Substitutions in a minibinder against tyrosylprotein sulfotransferase-2

The starting design is an 87-residue helical minibinder that rests against strands and loops of tyrosylprotein sulfotransferase-2 from Streptomycetaceae. All structures and binding outcomes here are computed predictions, not laboratory measurements.

Target sequence: MNEQEWTDGRARAHVLADGLGPADVALVHREALRVLRPVIDTAFVDAYSDAPWPPEVLPSYATALRLAREEKANGTRPRRADPGMGIGIDVRDDDGFGVLADLSPYTICAEGWSGDRLVFSADDSGASLWLWLTPRQEADLLARLAVRGIPRTALAEAPPVRR

Starting design: MSLKELLIEVIEEYAEEVKKYSPELAKDVKEYLEKVKKGDISPAARRKFMSSTFDKFLDNYKSIGPEQREILREFRMKHKTLLNELQ

In silico complex, binder last:
Amino acid sequence: MNEQEWTDGRARAHVLADGLGPADVALVHREALRVLRPVIDTAFVDAYSDAPWPPEVLPSYATALRLAREEKANGTRPRRADPGMGIGIDVRDDDGFGVLADLSPYTICAEGWSGDRLVFSADDSGASLWLWLTPRQEADLLARLAVRGIPRTALAEAPPVRR
Amino acid sequence: MSLKELLIEVIEEYAEEVKKYSPELAKDVKEYLEKVKKGDISPAARRKFMSSTFDKFLDNYKSIGPEQREILREFRMKHKTLLNELQ
Repeated sequence: MNEQEWTDGRARAHVLADGLGPADVALVHREALRVLRPVIDTAFVDAYSDAPWPPEVLPSYATALRLAREEKANGTRPRRADPGMGIGIDVRDDDGFGVLADLSPYTICAEGWSGDRLVFSADDSGASLWLWLTPRQEADLLARLAVRGIPRTALAEAPPVRR
Repeated sequence: MSLKELLIEVIEEYAEEVKKYSPELAKDVKEYLEKVKKGDISPAARRKFMSSTFDKFLDNYKSIGPEQREILREFRMKHKTLLNELQ
């Protein structure tokens, strides 16, 4: 039994390093979501009209707005809420997963949660990605990124908050 | 200082900074702070705060300078990390 199995139940914060091109940033978002998909039970995405949506994700943007209308119709969304704010995504549904993965690199906020624990946070239209990964999830993600030619230095463990 | 006390301090510092240029956002930050003090920091409350008018305000209002944007970045980092450490 190795030391990692002794401590593998604890997730640690990781951040996407600066300097990757936009295509690589989008790949990191998608692969991170693939790794975290099995543990995410609630997810949300902001789909504001003034985000820098490239044309290839506009179908997913439209789908997100449809999901928001469905939430309003079934009473899970306030009538006056901004239609693009905090749209619920079911990542177990392949279409929902695709919407989250497509919009995540361009939205001001997308989040994935495992119970009360935040595991995925995409912010600032691709400028910031925070992941809370167990050692197994980190190894899996790094292996997936290596297949894509993205170096392991693309992810850095975040320093602890000073006390 | 406990993690909760540090989280409160981080949010308080941010509320004072926001008040300088947006009393409306400062009100939202203060409402959130009161929930944190009571221990009401559910995922829904955190999500509403992080994805509310606050982030949209900063994306849509370029009136804040680079110093204020750096303060926001630092707040976001500390806030998310402390929330997860409190789990």

The binder's fourth helix supplies most of the contact, meeting target residues that include Leu118, Asp123, Trp130, Trp132 and Val161. Its third helix reaches the target loop at Asp116. Each round makes its substitutions in the best design so far.

1. Problem: Gln87, at the binder's tail, leans on target Arg117. Is p.Gln87Asn a good or bad idea for binding? Solution: Good; predicted affinity rises, and the substitution is kept. Asn87 hydrogen-bonds to the backbone of target Asp116, which the shorter amide may reach more readily in this design.

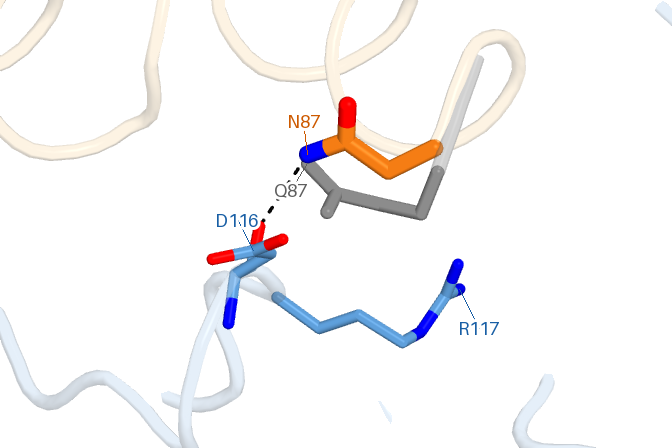
Close-up of p.Gln87Asn, with the old side chain gray, the new one orange, and target Asp116 and Arg117 blue. Dashes in these pictures mark polar contacts in a single prediction; only those that persist from model to model count as bonds in the text.

2. Problem: Leu82, on the binder's fourth helix, touches target Val161. Is p.Leu82Ser worth pursuing? Solution: No, it is predicted to bind far worse, so leucine stays. The variant cannot be placed reliably on the target. Small, polar serine probably gives up an important hydrophobic contact.

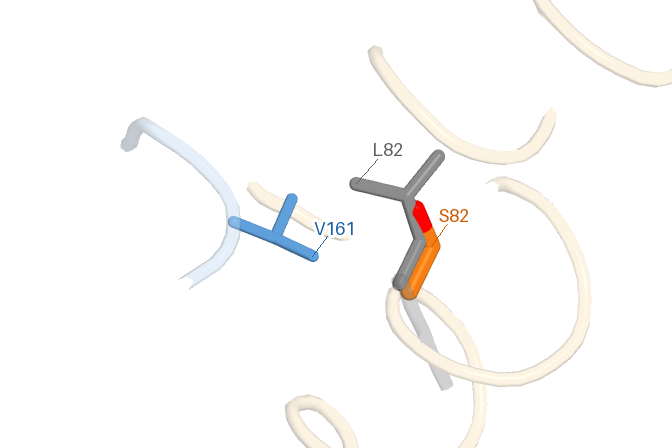
The p.Leu82Ser site beside target Val161.

3. Problem: Binder Asn84, on the fourth helix, hydrogen-bonds with target Arg117 and the Leu118 backbone, and touches Trp132. What would you expect from p.Asn84Asp? Solution: Much weaker predicted binding, so asparagine stays. No dependable bound arrangement emerges. Aspartate's side chain is charged and cannot donate a hydrogen bond, which may make it a poor partner for the target backbone.

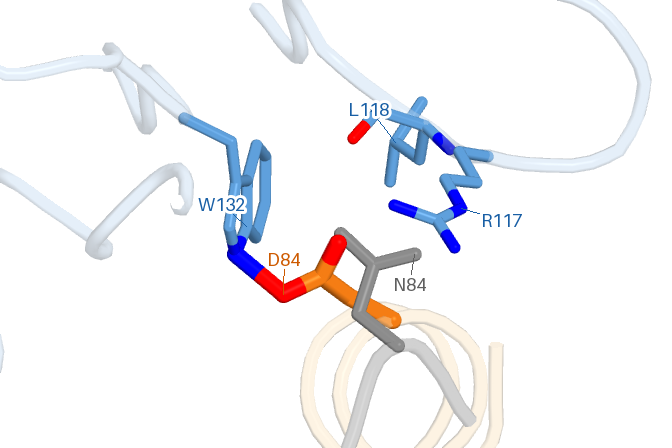
The p.Asn84Asp site with target Arg117, Leu118 and Trp132.

4. Problem: Binder Met77, also on the fourth helix, lies against target Trp130. Does p.Met77Asp reduce binding? Solution: No, predicted binding holds, though the substitution is not kept. Asp77 still meets Trp130, but the binder shifts: its Arg76 gains a salt bridge to target Asp124 while its third helix loses contacts. These changes may cancel.

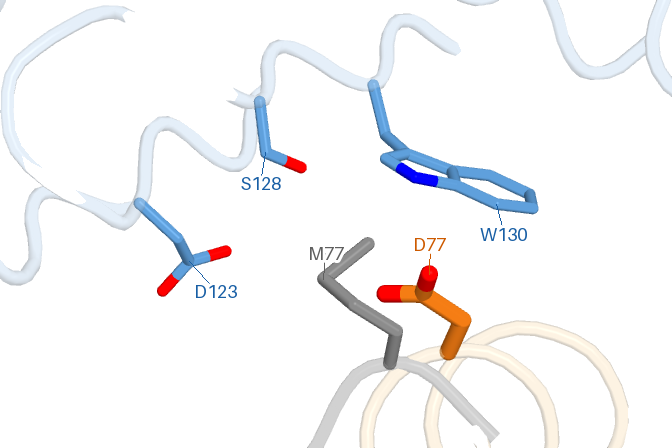
The p.Met77Asp site with target Asp123, Ser128 and Trp130.

5. Problem: Arg73, on the binder's fourth helix, forms a salt bridge with target Asp124. Which binds more tightly, p.Arg73Tyr or the best design so far? Solution: Neither; the predictions look equivalent, and arginine stays. The binder shifts, and Tyr73 only grazes target Ile108, suggesting that the bridge is dispensable.

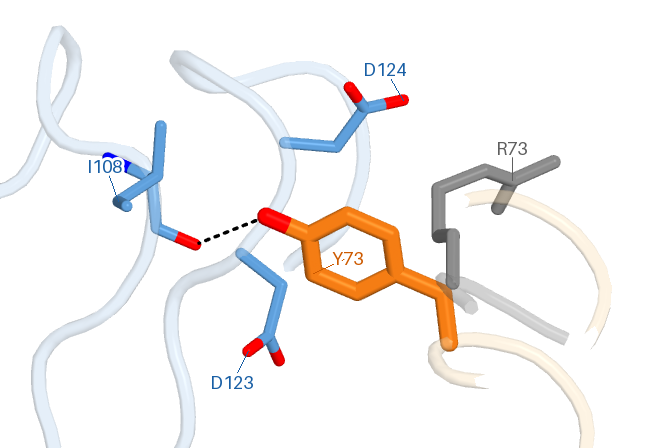
The p.Arg73Tyr site with target Ile108, Asp123 and Asp124.

6. Problem: Binder Leu83, on the fourth helix, has no consistent partner on the target. Is p.Leu83His a good or bad idea? Solution: Good; predicted affinity rises sharply, and histidine is carried forward. In a shifted complex, His83 lies against target Trp113 and hydrogen-bonds to the Asp116 backbone. A polar ring plausibly suits this meeting of aromatic surface and loop backbone.

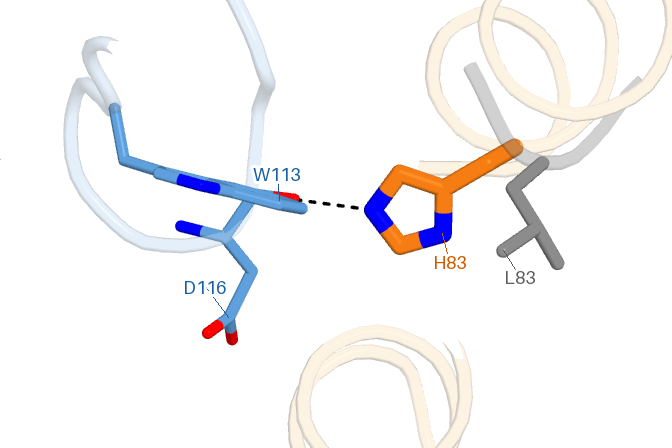
The p.Leu83His site with target Trp113 and Asp116.

7. Problem: Phe54, on the binder's third helix, contacts target Cys109. Is p.Phe54Ser worth pursuing? Solution: Yes, it is predicted to bind better and is kept. Ser54 only brushes target Arg80 and Met85, while binder Arg46 gains contacts with target Glu111 and Trp113. Removing bulk may let the helix settle better, although other contacts are lost.

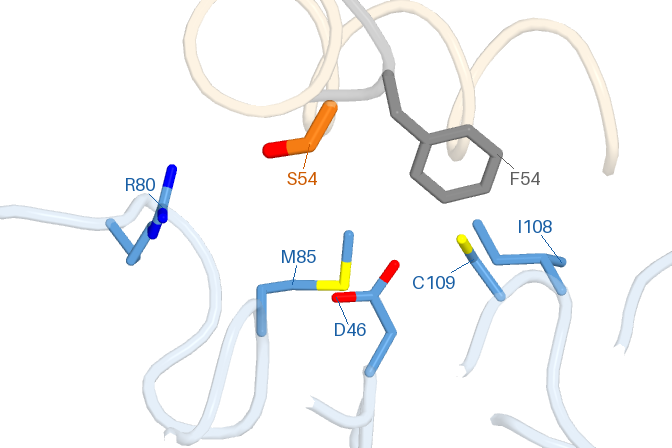
The p.Phe54Ser site with target Arg80, Met85 and Cys109.

8. Problem: The binder's terminal Asn87 now just skims target Arg117. What should p.Asn87Gln do to binding, if anything? Solution: Probably nothing, by prediction, so asparagine stays. Gln87 rests against Arg117 again. Asparagine's earlier advantage apparently depends on the surrounding design.

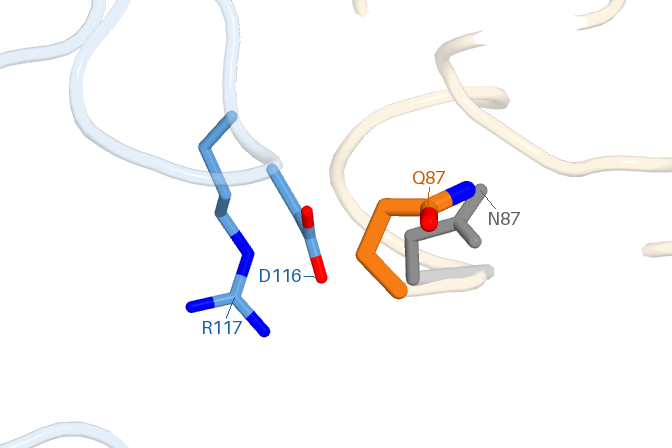
The p.Asn87Gln site with target Asp116 and Arg117.

9. Problem: On the binder's fourth helix, Arg73 pairs with target Asp124. Binder Lys80 pairs with target Asp123, hydrogen-bonds to Ser121, and lies along Leu118 and Trp130. Does p.Arg73Leu/p.Lys80Thr reduce binding? Solution: Yes, predicted binding falls steeply, and neither is kept. Both salt bridges vanish; Leu73 touches target Asp123 and Asp124, and Thr80 retains only Leu118. Round 5 makes the lysine the likelier cause, but this pair cannot isolate it.

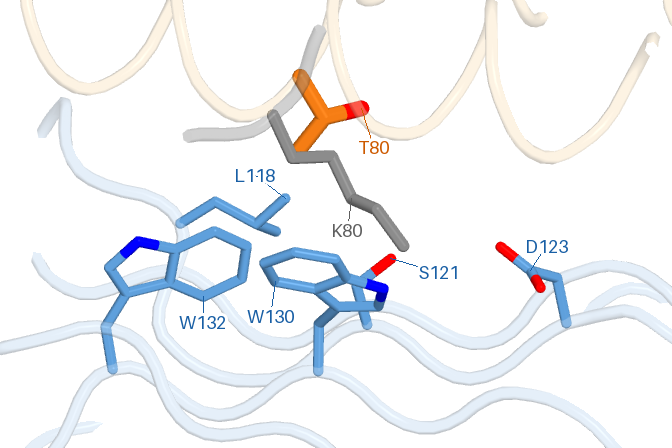
The p.Lys80Thr site with target Leu118, Ser121, Asp123 and Trp130.

10. Problem: Binder Lys78, on the fourth helix, touches target Val161. Which binds more tightly, p.Lys78Trp or the best design so far? Solution: Neither is predicted to lead, so lysine stays. Trp78 meets the same valine while binder Thr81 loses it, so the larger ring may merely redistribute contact.

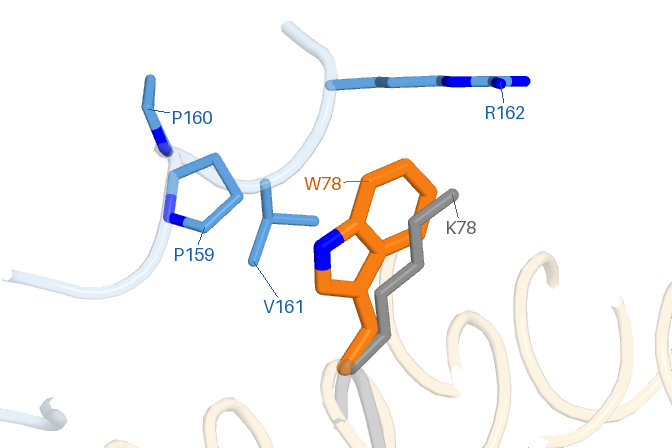
The p.Lys78Trp site with target Pro159, Pro160, Val161 and Arg162.

11. Problem: Binder Met77 now touches target Pro159, and binder Lys80 bonds to target Ser121 and Asp123. Is p.Met77Phe/p.Lys80Leu a good or bad idea? Solution: Bad; predicted binding drops, and the pair is set aside. Phe77 meets target Val15 and Trp130, while Leu80 keeps Leu118 and Trp130 but loses the polar bonds. Hydrophobic contact seems unable to replace them, though either substitution could contribute.

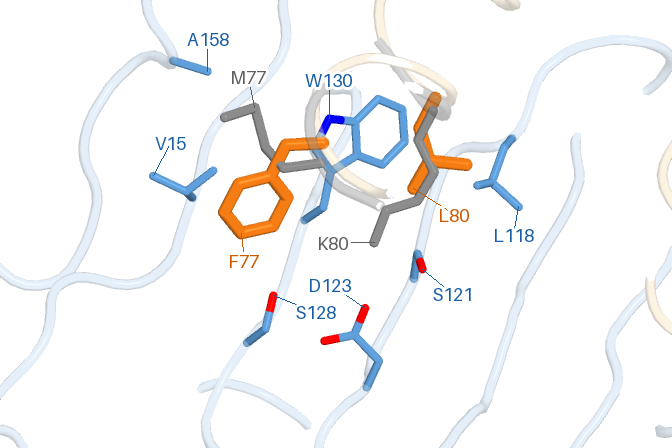
The p.Met77Phe/p.Lys80Leu sites with target Val15, Leu118, Ser121, Asp123 and Trp130.

12. Problem: Leu58, on the binder's third helix, nestles among target Tyr48, Met85 and Ile108. Is p.Leu58Met worth pursuing? Solution: No, modelled binding is far worse, so leucine stays. Met58 retains only Ile108, and the helix loses hydrogen bonds to target Arg80 and Ala81. Leucine's branched shape probably fits better than a flexible, unbranched chain.

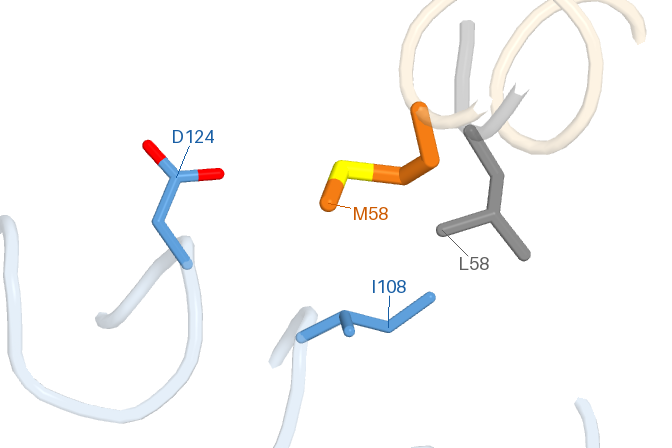
The p.Leu58Met site with target Ile108 and Asp124, the old binder overlaid on the new pose.

13. Problem: On the binder's third helix, Pro43 touches target Trp113 and Asp116. Binder Arg46 also touches Trp113 and forms a salt bridge with target Glu111. What would you expect from p.Pro43Gly/p.Arg46Val? Solution: Stronger predicted binding, and both are carried forward. The Gly43 backbone hydrogen-bonds to Asp116, and Val46 keeps the Trp113 contact without the bridge. Replacing proline frees a backbone NH, and smaller residues may fit the loop better, but neither substitution can take sole credit.

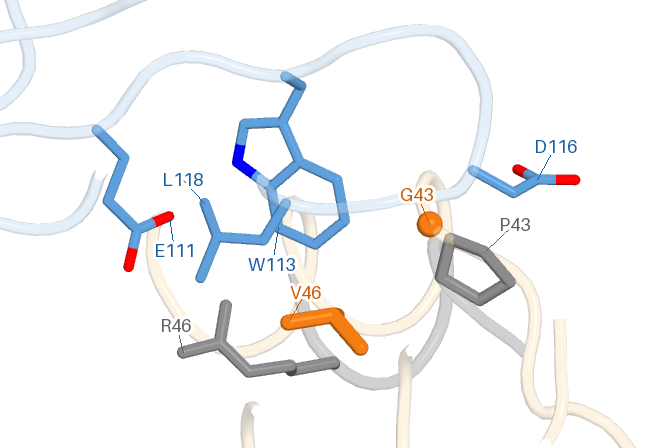
The p.Pro43Gly/p.Arg46Val sites with target Glu111, Trp113 and Asp116.

14. Problem: Binder Asn84 sits among target Arg117, Leu118 and Trp132, hydrogen-bonding to the Leu118 backbone. Does p.Asn84His reduce binding? Solution: No, computed binding holds, and asparagine stays. His84 preserves those contacts and adds hydrogen bonds to Arg117. Its ability to donate a hydrogen bond may explain why it is tolerated where aspartate is not.

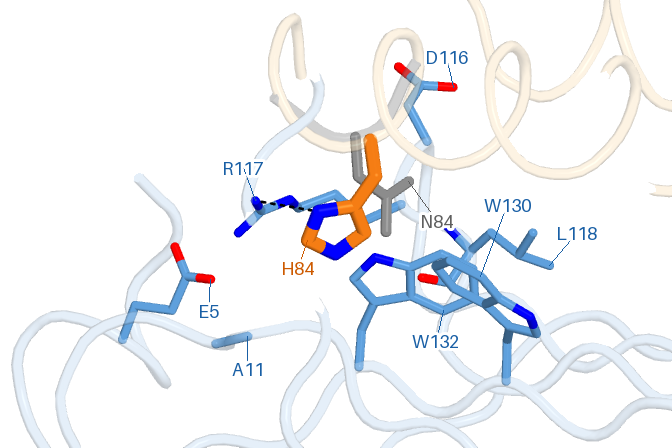
The p.Asn84His site with target Arg117, Leu118 and Trp132.

15. Problem: Glu9, on the binder's first helix, forms a salt bridge with target Arg163, and binder Asn87 touches target Asp116. Which binds more tightly, p.Glu9Asp/p.Asn87Trp or the best design so far? Solution: The best design so far is predicted to, and it stands. Asp9 keeps the bridge, while Trp87 keeps Asp116 and adds a backbone hydrogen bond to target Arg117. These contacts do not explain the decline.

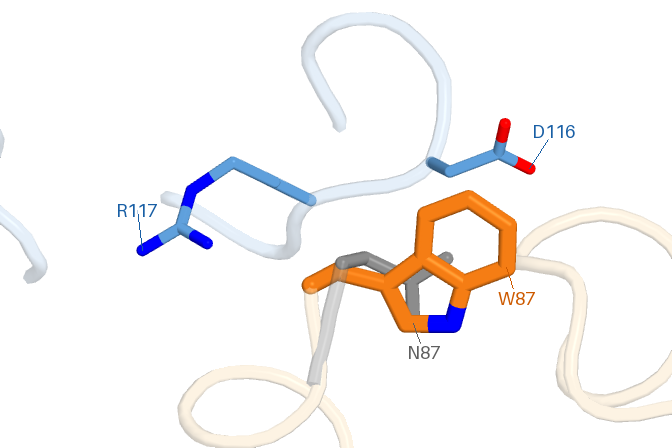
The p.Asn87Trp site with target Asp116 and Arg117.

16. Problem: Arg47, on the binder's third helix, touches target Trp113 and hydrogen-bonds to the Gly115 backbone. Binder Asn84 bonds to the target's Leu118 backbone. Is p.Arg47Asn/p.Asn84Leu a good or bad idea? Solution: Bad; predicted binding drops sharply, and neither is kept. Asn47 hydrogen-bonds to Trp113, Leu84 touches only target Trp132, and binder His83 loses its hold. Losing bonds to the target backbone is a likely cause, though each substitution's share is unknown.

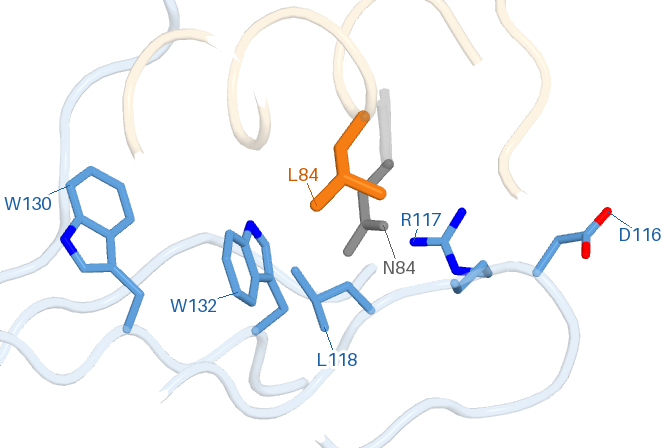
The p.Asn84Leu site with target Arg117, Leu118 and Trp132.

17. Problem: Binder Gly43 hydrogen-bonds through its backbone to target Asp116, and binder Arg69, on the fourth helix, grazes target Asp124. Is p.Gly43Tyr/p.Arg69Lys worth pursuing? Solution: No, it is predicted to bind worse and is set aside. Tyr43 keeps the bond and adds contact with target Trp113, while Lys69 finds no lasting partner. Binder Arg47 leaves target Trp113 and Gly115, perhaps crowded out by tyrosine, though the two substitutions are not tested separately.

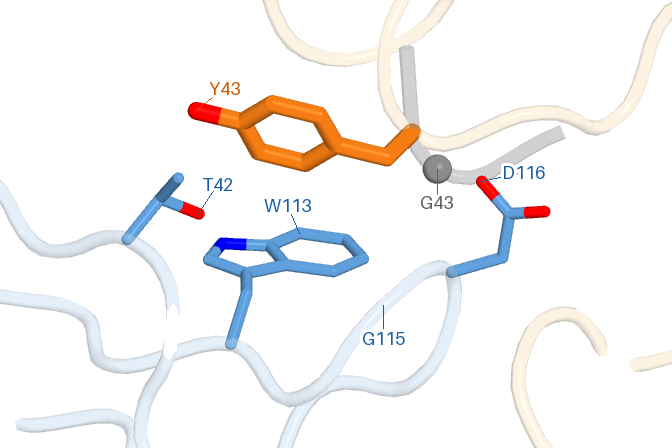
The p.Gly43Tyr site with target Thr42, Trp113, Gly115 and Asp116.

The best design overall comes from round 13 and is predicted to bind far better than the start. It carries p.Pro43Gly/p.Arg46Val/p.Phe54Ser/p.Leu83His/p.Gln87Asn.

Final design: MSLKELLIEVIEEYAEEVKKYSPELAKDVKEYLEKVKKGDISGAAVRKFMSSTSDKFLDNYKSIGPEQREILREFRMKHKTLHNELN

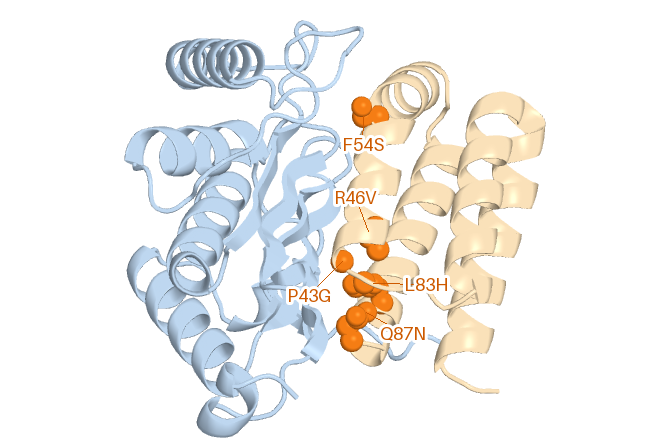
The whole final complex, with the target pale blue, the binder pale orange, and side chains that differ from the start as orange spheres.

The predictions favor an interface carried by the binder's third and fourth helices. Leucines at binder positions 58 and 82 cover hydrophobic patches, and histidine at 83 joins target Trp113 to the Asp116 backbone. Position 84 appears to need a hydrogen-bond donor, asparagine or histidine, and position 54 does better with serine than phenylalanine. With less certainty, since they come from paired substitutions, the predictions also favor lysine at 80 facing target Asp123, and glycine at 43 together with valine at 46.

Binder positions 73, 77 and 78 tolerate the single substitutions tried, without predicted gain. The predictions argue against methionine at 58, serine at 82 and aspartate at 84, and against combinations that give up the polar bonds at 80 or 84.